# Nanobody mutations against an archaeal nucleotidyl transferase domain

The target is a polymerase nucleotidyl transferase domain-containing protein from Archaea: MDKTANKIDKKTYQLIKKHLKFLKKFKPQKIILFGSRARGEHLEGSDVDLIIISENFQGVEFRERISRAYGLWDKKQNLDIICYTPEEIKKRINQLGIVQQAVKEGIEIKY

The starting nanobody, numbered sequentially along its chain, is: EVQLVESGGGLVQAGGSLRLSCAASGFIFSINYMTWYRQAPGKEREWVAAIYDDGRANYADSVKGRFTISRDNSKNTVYLQMNSLKPEDTAVYYCNVLNFYSDFSAKAYWGQGTQVTVSS

Modelled complex:
Amino acid sequence: MDKTANKIDKKTYQLIKKHLKFLKKFKPQKIILFGSRARGEHLEGSDVDLIIISENFQGVEFRERISRAYGLWDKKQNLDIICYTPEEIKKRINQLGIVQQAVKEGIEIKY
Amino acid sequence: EVQLVESGGGLVQAGGSLRLSCAASGFIFSINYMTWYRQAPGKEREWVAAIYDDGRANYADSVKGRFTISRDNSKNTVYLQMNSLKPEDTAVYYCNVLNFYSDFSAKAYWGQGTQVTVSS
């Protein structure tokens, strides 16, 4: 996918680019920006909402994944981060809820 | 809402020790990841140490062997024992906690900070 075809807001990208570099350690198959920043409805102080999909989460307790992926986030905005394996996301995308909506409306981030 | 109260900062001579505390209160489900950061004047905020709910700890290279992070889960409190302090450790120290509202949702909270000043 061409990185220009699914642009995120430039201010949002600058806000999260250091953390995206950190997230490469998980060798993610996909990172999805969702929520108000993906819809273009955000304010400067709005949360950053991410889904991280990686096989390297296999066998890791769910809250531990979030803790590891949160890392050294130091921005004033809150980071909401959801971590799944590819197999887990496949199950969640077929259920009504926040994950289904996020994948449907979200922006895949090229990092 | 989660509220964080840092304490234990102050003025200390080089080579001295301080113990910082950060107590989390309010609406708390679970805190799996508690962190100390610091920010010196004119510098970016930098990570110092972090601790998981099972006691695993990680440290920045600049503080390894001198600082020890610990936690008391019954009080939702994280501690930072700072030994062999150097003037370079002078900064405002911030705690950061990750509070889980469910298996799928967490929010991070920041304290207002506590000043640590190390004189030569």

Nothing here is measured in an assay; every structure and every effect on binding is a model's prediction.

## Across the CDR loops

Which way do the nanobody mutations p.Tyr33Val, p.Arg56Lys and p.Phe104Gln shift predicted affinity? Upward. The starting design has no reliable placement on the target, but this one does. Gln104 in CDR3 rests on target Ile82 and hydrogen-bonds to target Tyr84, which phenylalanine's side chain cannot do. Val33 in CDR1 grazes target Arg63 and Ser67, and Lys56 in CDR2 grazes target Glu64. The three share the credit, and this design becomes the template for further mutations.

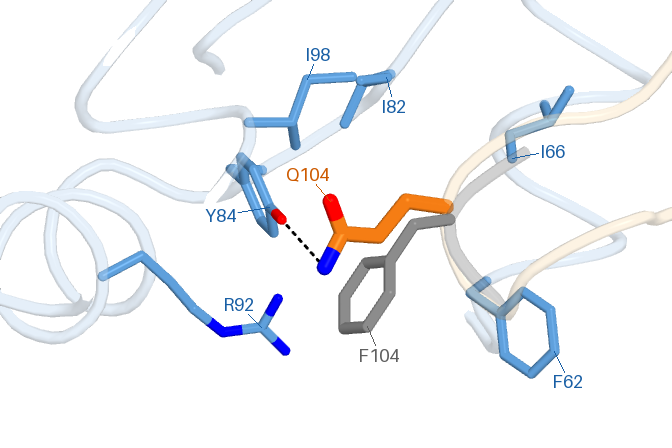
Position 104 in p.Phe104Gln, with the old side chain gray, the new one orange, and target residues including Ile82 and Tyr84 blue. These views use one predicted model apiece and draw its polar contacts as dashes; the text counts only contacts that most of the models share.

Would p.Asp54Tyr, p.Leu98Pro and p.Ser105Tyr be a gain or a loss for predicted binding? A large loss, leaving no dependable pose. Tyrosine cannot keep Asp54's salt bridge to target Arg63. Proline constrains the backbone where Leu98 lies against target Ser67 and Tyr70, and another tyrosine adds bulk where Ser105 only skims the target. Any of these could be responsible.

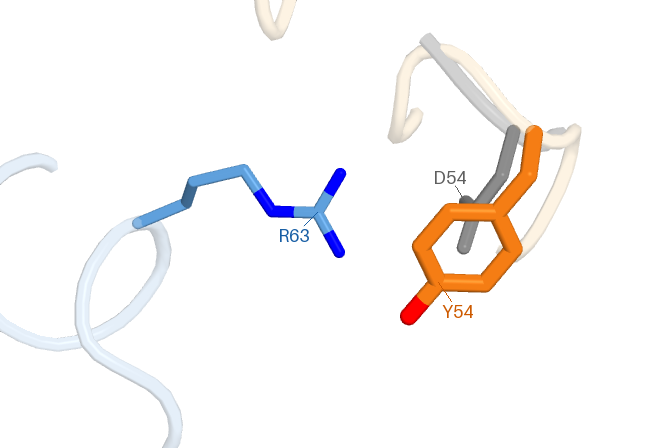
The p.Asp54Tyr mutation, laid onto the template's pose, beside target Arg63.

What is the expected outcome of p.Ser105Lys with p.Ala108Tyr? Binding is likely much impaired, and the nanobody's position becomes uncertain. In the template's CDR3, Ser105 brushes target Ile66, Asp80 and Ile82, while Ala108 sits against target Tyr70. Both replacements are far larger, so crowding is a plausible cause.

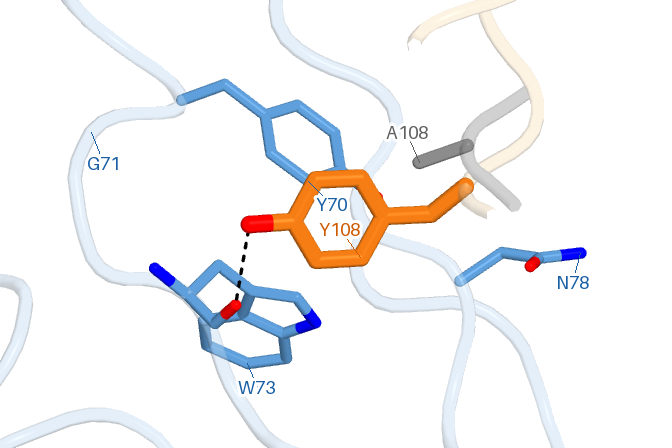
The p.Ala108Tyr mutation with target Tyr70, Gly71, Trp73 and Asn78.

Would p.Asn58Arg and p.Asp103Glu hurt the nanobody's modelled grip? No, they improve it. The contacts do not show why: position 58 in CDR2 still just reaches target Glu64, position 103 in CDR3 still leans on target Phe62, and nanobody Tyr101 loses a hydrogen bond to target Asp80. Both mutations enter the template.

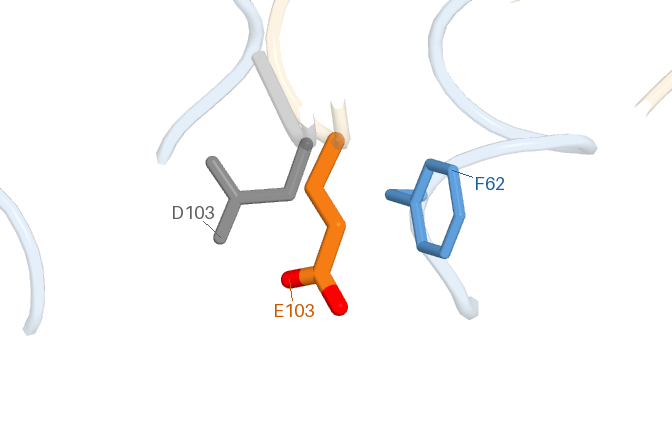
The p.Asp103Glu mutation beside target Phe62.

## Around target Phe62 and Arg63

Do p.Val33Gly and p.Ser102Thr make the predicted association less stable? Yes, far less, with no convincing pose. Glycine removes the side chain that rests on target Arg63 and may loosen CDR1. Threonine adds a branch where Ser102 grazes target Phe62. The lost packing is a reasonable suspect, though neither mutation is isolated.

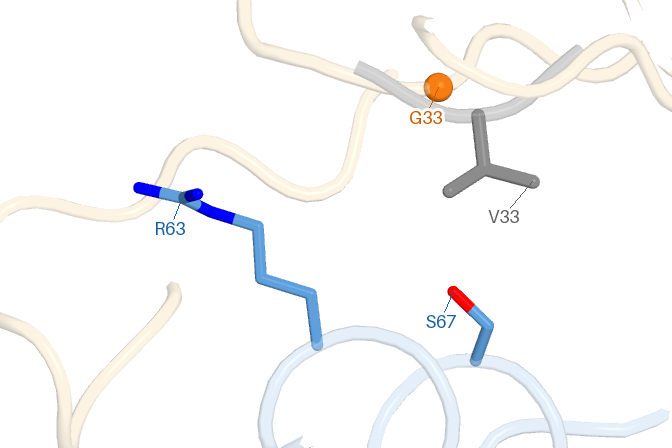
The p.Val33Gly mutation with target Arg63 and Ser67.

In which direction does p.Glu103Asp move predicted affinity? Neither; it stays about the same. Both acids lie against target Phe62, so the extra methylene seems to matter little in this template. That points to Arg58 as the likelier source of the preceding gain. The template keeps Glu103.

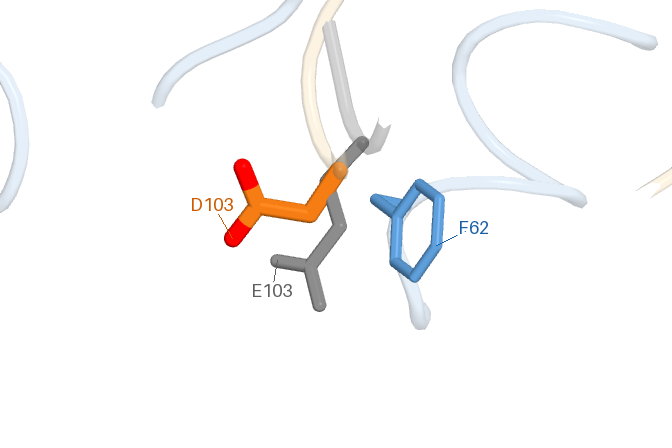
The p.Glu103Asp mutation beside target Phe62.

Are p.Leu98Phe, p.Gln104Glu and p.Lys107Ser a predicted gain or loss? A heavy loss, and the model cannot place the nanobody reliably. A rigid ring may fit poorly where Leu98 meets target Ser67 and Tyr70, and glutamate brings a charge to Gln104's spot on hydrophobic target Ile82. Lys107 has only a glancing contact with target Asn78 to lose.

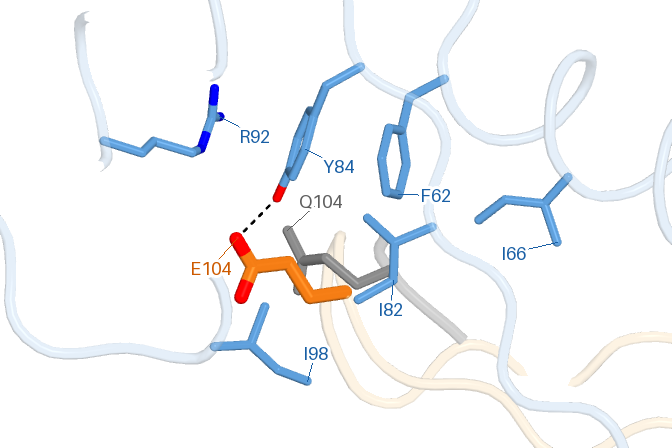
The p.Gln104Glu mutation among target residues including Ile82, Tyr84 and Ile98.

How should p.Ile31Asn, p.Glu103Asp and p.Ala108Glu compare with the template? Predicted binding is much worse, with no settled pose. Asp103 is tolerated alone, so suspicion falls on the other two. Each puts a polar group at a nonpolar contact: Ile31 in CDR1 packs against target Phe62 and Arg63, and Ala108 against target Tyr70.

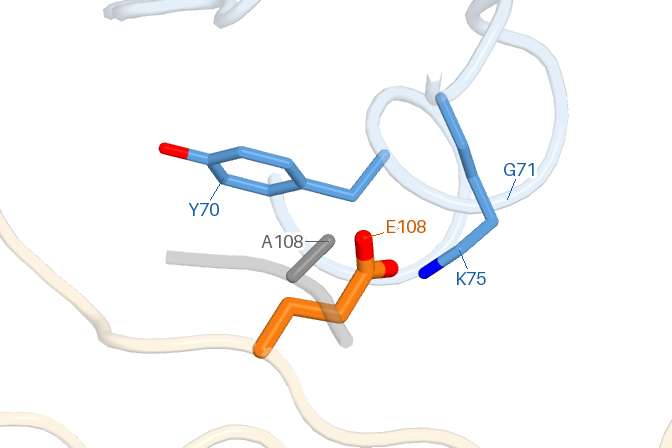
The p.Ala108Glu mutation with target Tyr70, Gly71 and Lys75.

Would p.Ile31Asp and p.Val33Phe weaken the modelled hold on the target? Yes, severely, and no trustworthy pose remains. Both template residues lie against target Arg63, with Ile31 also covering target Phe62. Aspartate gives up hydrophobic surface, while phenylalanine may be too big for valine's place.

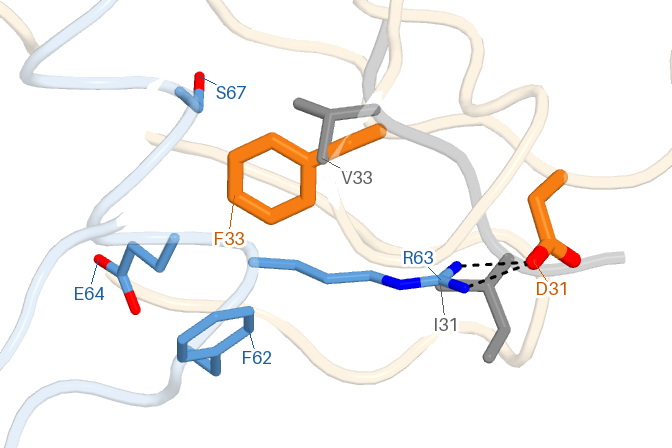
The p.Ile31Asp and p.Val33Phe mutations with target Phe62, Arg63, Glu64 and Ser67.

Is the complex predicted to be less stable with p.Phe100Trp and p.Glu103Val? Yes, much less, and its arrangement is uncertain. Phe100 in CDR3 nestles against Phe62, Arg63 and Ile66 on a target helix, where a larger ring may not fit. Valine also replaces the acid beside target Phe62 with a short, branched side chain.

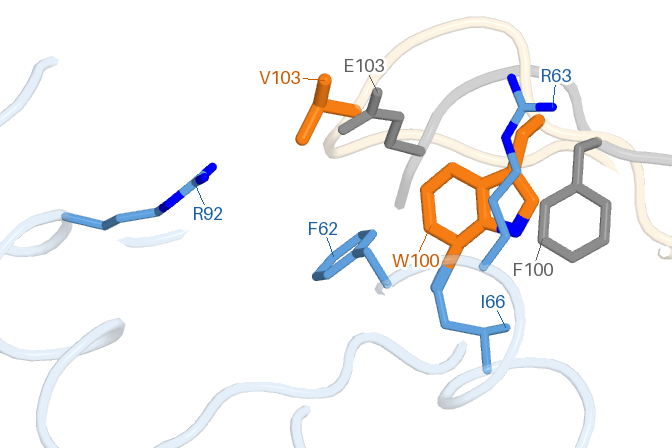
The p.Phe100Trp and p.Glu103Val mutations with target Phe62, Arg63, Ile66 and Arg92.

Where do p.Tyr52Arg and p.Asp53Arg send predicted affinity? Sharply down, without a reliable pose. In the template's CDR2, Tyr52 lies on target Arg63 and Glu64 and hydrogen-bonds to the latter, while Asp53 forms a salt bridge with Arg63. Two arginines remove that ring and that bridge, and probably repel the target's positive charge.

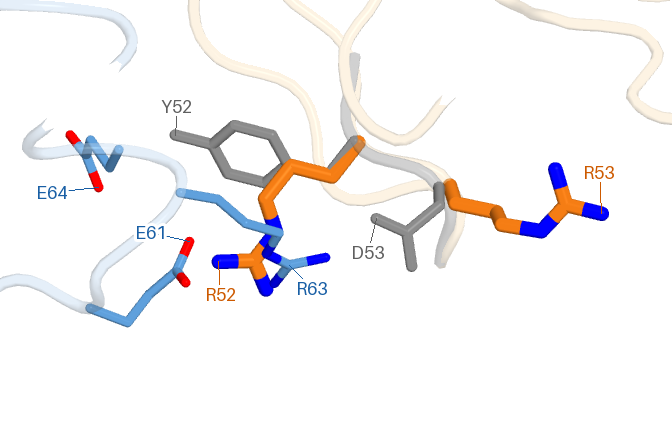
The p.Tyr52Arg and p.Asp53Arg mutations, laid onto the template's pose, with target Glu61, Arg63 and Glu64.

Do p.Ser102Asp, p.Glu103Asp and p.Ser105Ala add up to a modelled gain or loss? A large loss, with no clear placement. The contacts explain little, since Asp103 is tolerated alone, Ser102 only brushes target Phe62, and Ser105 only brushes target Ile66 and Asp80. The serines may help shape CDR3.

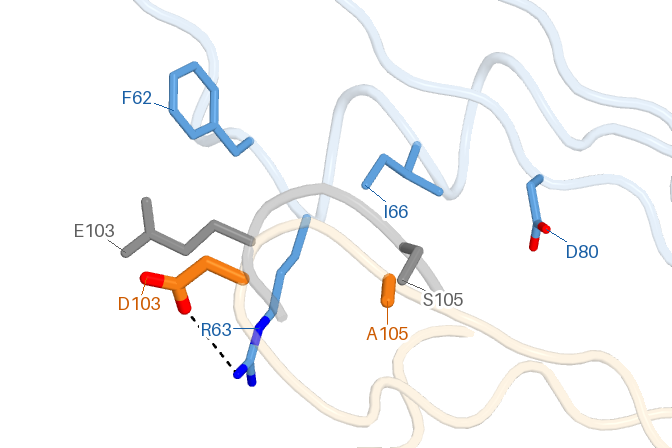
The p.Glu103Asp and p.Ser105Ala mutations with target Phe62, Arg63, Ile66 and Asp80.

## CDR3 and target Tyr70

What binding outcome is expected from p.Leu98Glu? A greatly impaired one, with no dependable pose. This single mutation puts a carboxylate where leucine packs against target Ser67 and Tyr70, and burying that charge is probably costly. Designs containing proline or phenylalanine here also fare badly, consistent with a site suited to leucine's shape and hydrophobicity.

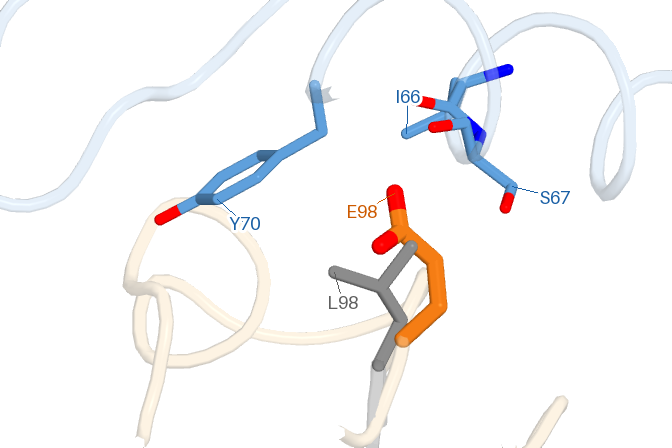
The p.Leu98Glu mutation, laid onto the template's pose, with target Ile66, Ser67 and Tyr70.

Would p.Ala106Phe hurt the predicted grip? No, it improves it greatly. Alanine hardly reaches target Ile66, Asn78 and Leu79. Phenylalanine packs against Ile66 and Tyr70 on the target's helix and Asp80 and Ile81 on its strand, apparently filling the space between them. Nanobody Glu103 also gains packing and a hydrogen bond with target Tyr84, plus a salt bridge to target Arg92, suggesting a better-seated loop. Phe106 joins the template.

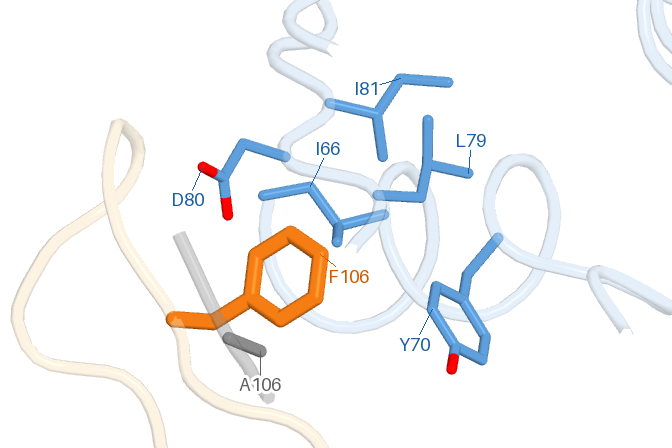
The p.Ala106Phe mutation with target Ile66, Tyr70, Leu79, Asp80 and Ile81.

## CDR1, CDR2 and the target helix

Do p.Ile31Asp and p.Asn99Gly destabilize the modelled association? Yes, strongly. Position 31 loses its packing on target Phe62 and Arg63, and position 99 in CDR3 has no lasting contact before or after. The nanobody seems to shift: its Tyr37 trades a hydrogen bond to the backbone of target Gly71 for one to target Ser67. Its Thr35 and Trp47 gain contacts, but Asp54's bridge to target Arg63 and Trp110's hydrogen bond to target Tyr70 disappear.

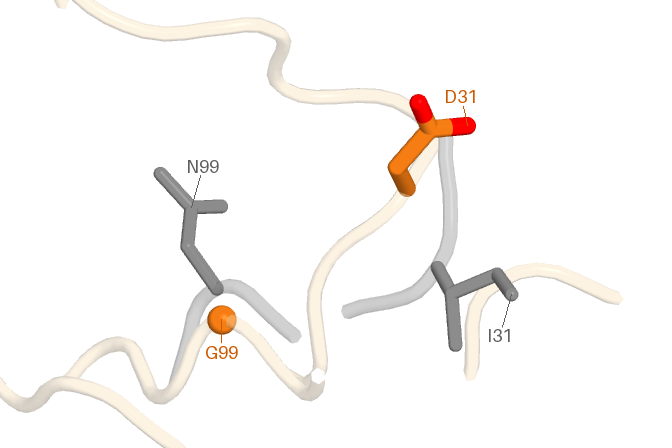
The p.Ile31Asp and p.Asn99Gly mutations, with the template laid onto the new pose and no target residue near enough to draw.

Which way does predicted affinity go with p.Ile31Asp, p.Asp53Glu and p.Asn99Gly? Far downward, and the pose becomes uncertain. Beyond the changes at 31 and 99, this design lengthens the acid that packs and pairs with target Arg63. The charge is preserved, but its placement may suffer.

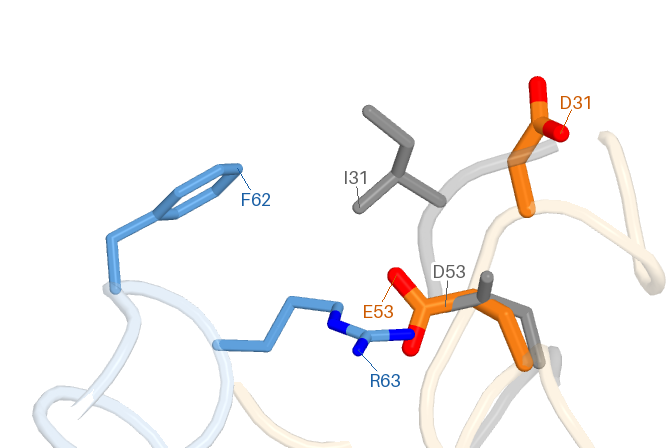
The p.Ile31Asp and p.Asp53Glu mutations, laid onto the template's pose, with target Phe62 and Arg63.

Would p.Ile31Asp with p.Ala57Thr be a gain or a loss in the prediction? A large loss. Asp31 forms a salt bridge with target Arg63, but Ile31's packing is gone, as are nanobody Asp54's bridge to that arginine and nanobody Tyr37's contact with target Leu72. Position 57 in CDR2 makes no steady contact either way. The new ion pair seems to displace an existing one.

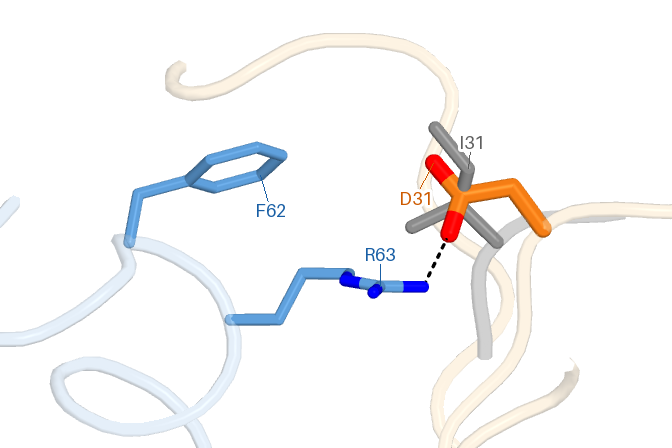
The p.Ile31Asp mutation with target Phe62 and Arg63.

How are p.Ile31Asp and p.Asp53Glu expected to fare against the template? Much worse. Glu53 keeps the bridge to target Arg63 but not the packing, Asp31 only grazes that arginine, and nanobody Asp54 loses its bridge. Nanobody Tyr37 leaves target Gly71 and Leu72 for Ser67. New contacts from nanobody Trp47 to target Arg68 and Tyr52 to target Glu64 apparently fail to compensate. Every design replacing Ile31 does poorly, although none changes it alone.

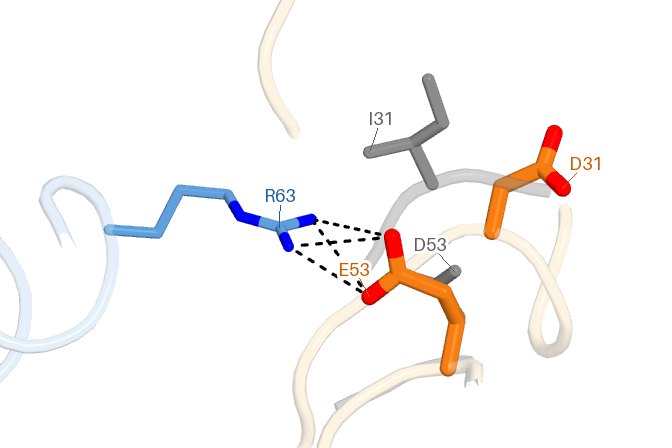
The p.Ile31Asp and p.Asp53Glu mutations beside target Arg63, with the template laid onto the new pose.

Would p.Tyr52Trp, p.Asp54Phe and p.Phe106Leu loosen the predicted grip? Yes, by a wide margin. Trp52 keeps target Arg63 but exchanges target Glu64 for Glu61, and Phe54 forfeits the salt bridge with no lasting contact in return. Leu106 still meets target Ile66 and Tyr70 but falls short of the strand. Nanobody Ile31, Tyr37 and Trp110 also lose contacts, so the damage cannot be assigned to one mutation.

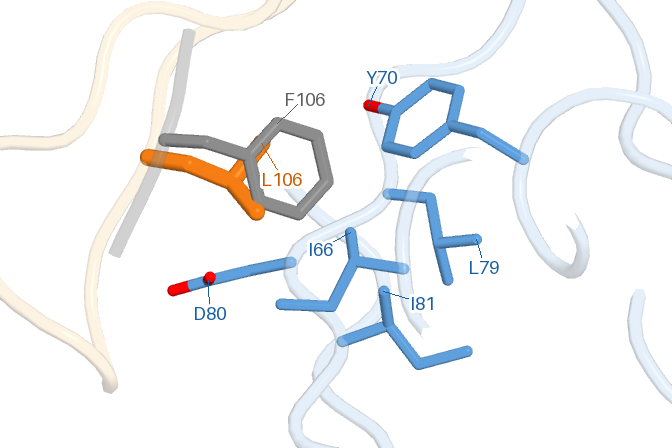
The p.Phe106Leu mutation with target Ile66, Tyr70, Leu79, Asp80 and Ile81.

## The whole interface

The best design carries p.Tyr33Val, p.Arg56Lys, p.Asn58Arg, p.Asp103Glu, p.Phe104Gln and p.Ala106Phe. It has a well-defined modelled interface and is predicted to bind far better than the start.

Its sequence is: EVQLVESGGGLVQAGGSLRLSCAASGFIFSINVMTWYRQAPGKEREWVAAIYDDGKARYADSVKGRFTISRDNSKNTVYLQMNSLKPEDTAVYYCNVLNFYSEQSFKAYWGQGTQVTVSS

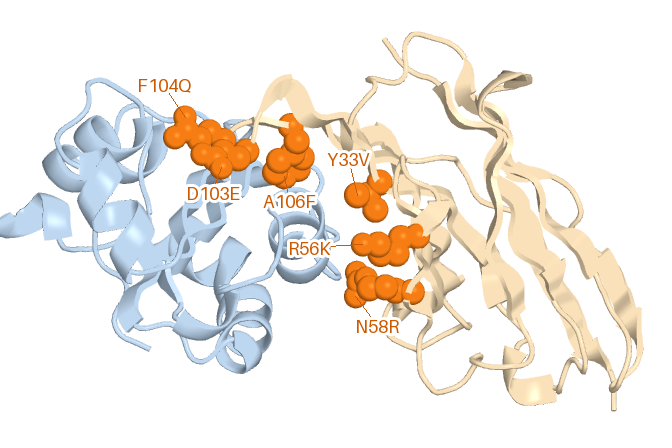
The final complex, with the target pale blue, the nanobody pale orange, and side chains that differ from the start as orange spheres.

What does this target want from a binder? The predictions favor close hydrophobic packing along its helix from Phe62 to Tyr70, supplied by nanobody Ile31, Val33, Leu98, Phe100 and the small Ala108. The clearest single gain is an aromatic ring at nanobody position 106, spanning that helix and the neighboring strand.

Around this core, they favor nanobody Asp53 and Asp54 paired with target Arg63, with Tyr52 alongside. Nanobody Glu103 and Gln104 hydrogen-bond to target Tyr84, and Glu103 also pairs with target Arg92. In the framework, Tyr37 holds target Gly71 and Leu72, and Trp110 holds target Tyr70. Nanobody Arg58 accompanies a gain but ends up near the like-charged target Arg68, so its role is uncertain.

The predictions disfavor a charge at nanobody position 98. Less certainly, because those mutations come in groups, they also disfavor polar residues at 31, extra bulk at 33, 100 or 108, changes to Ser105, and removal of the CDR2 acids facing target Arg63.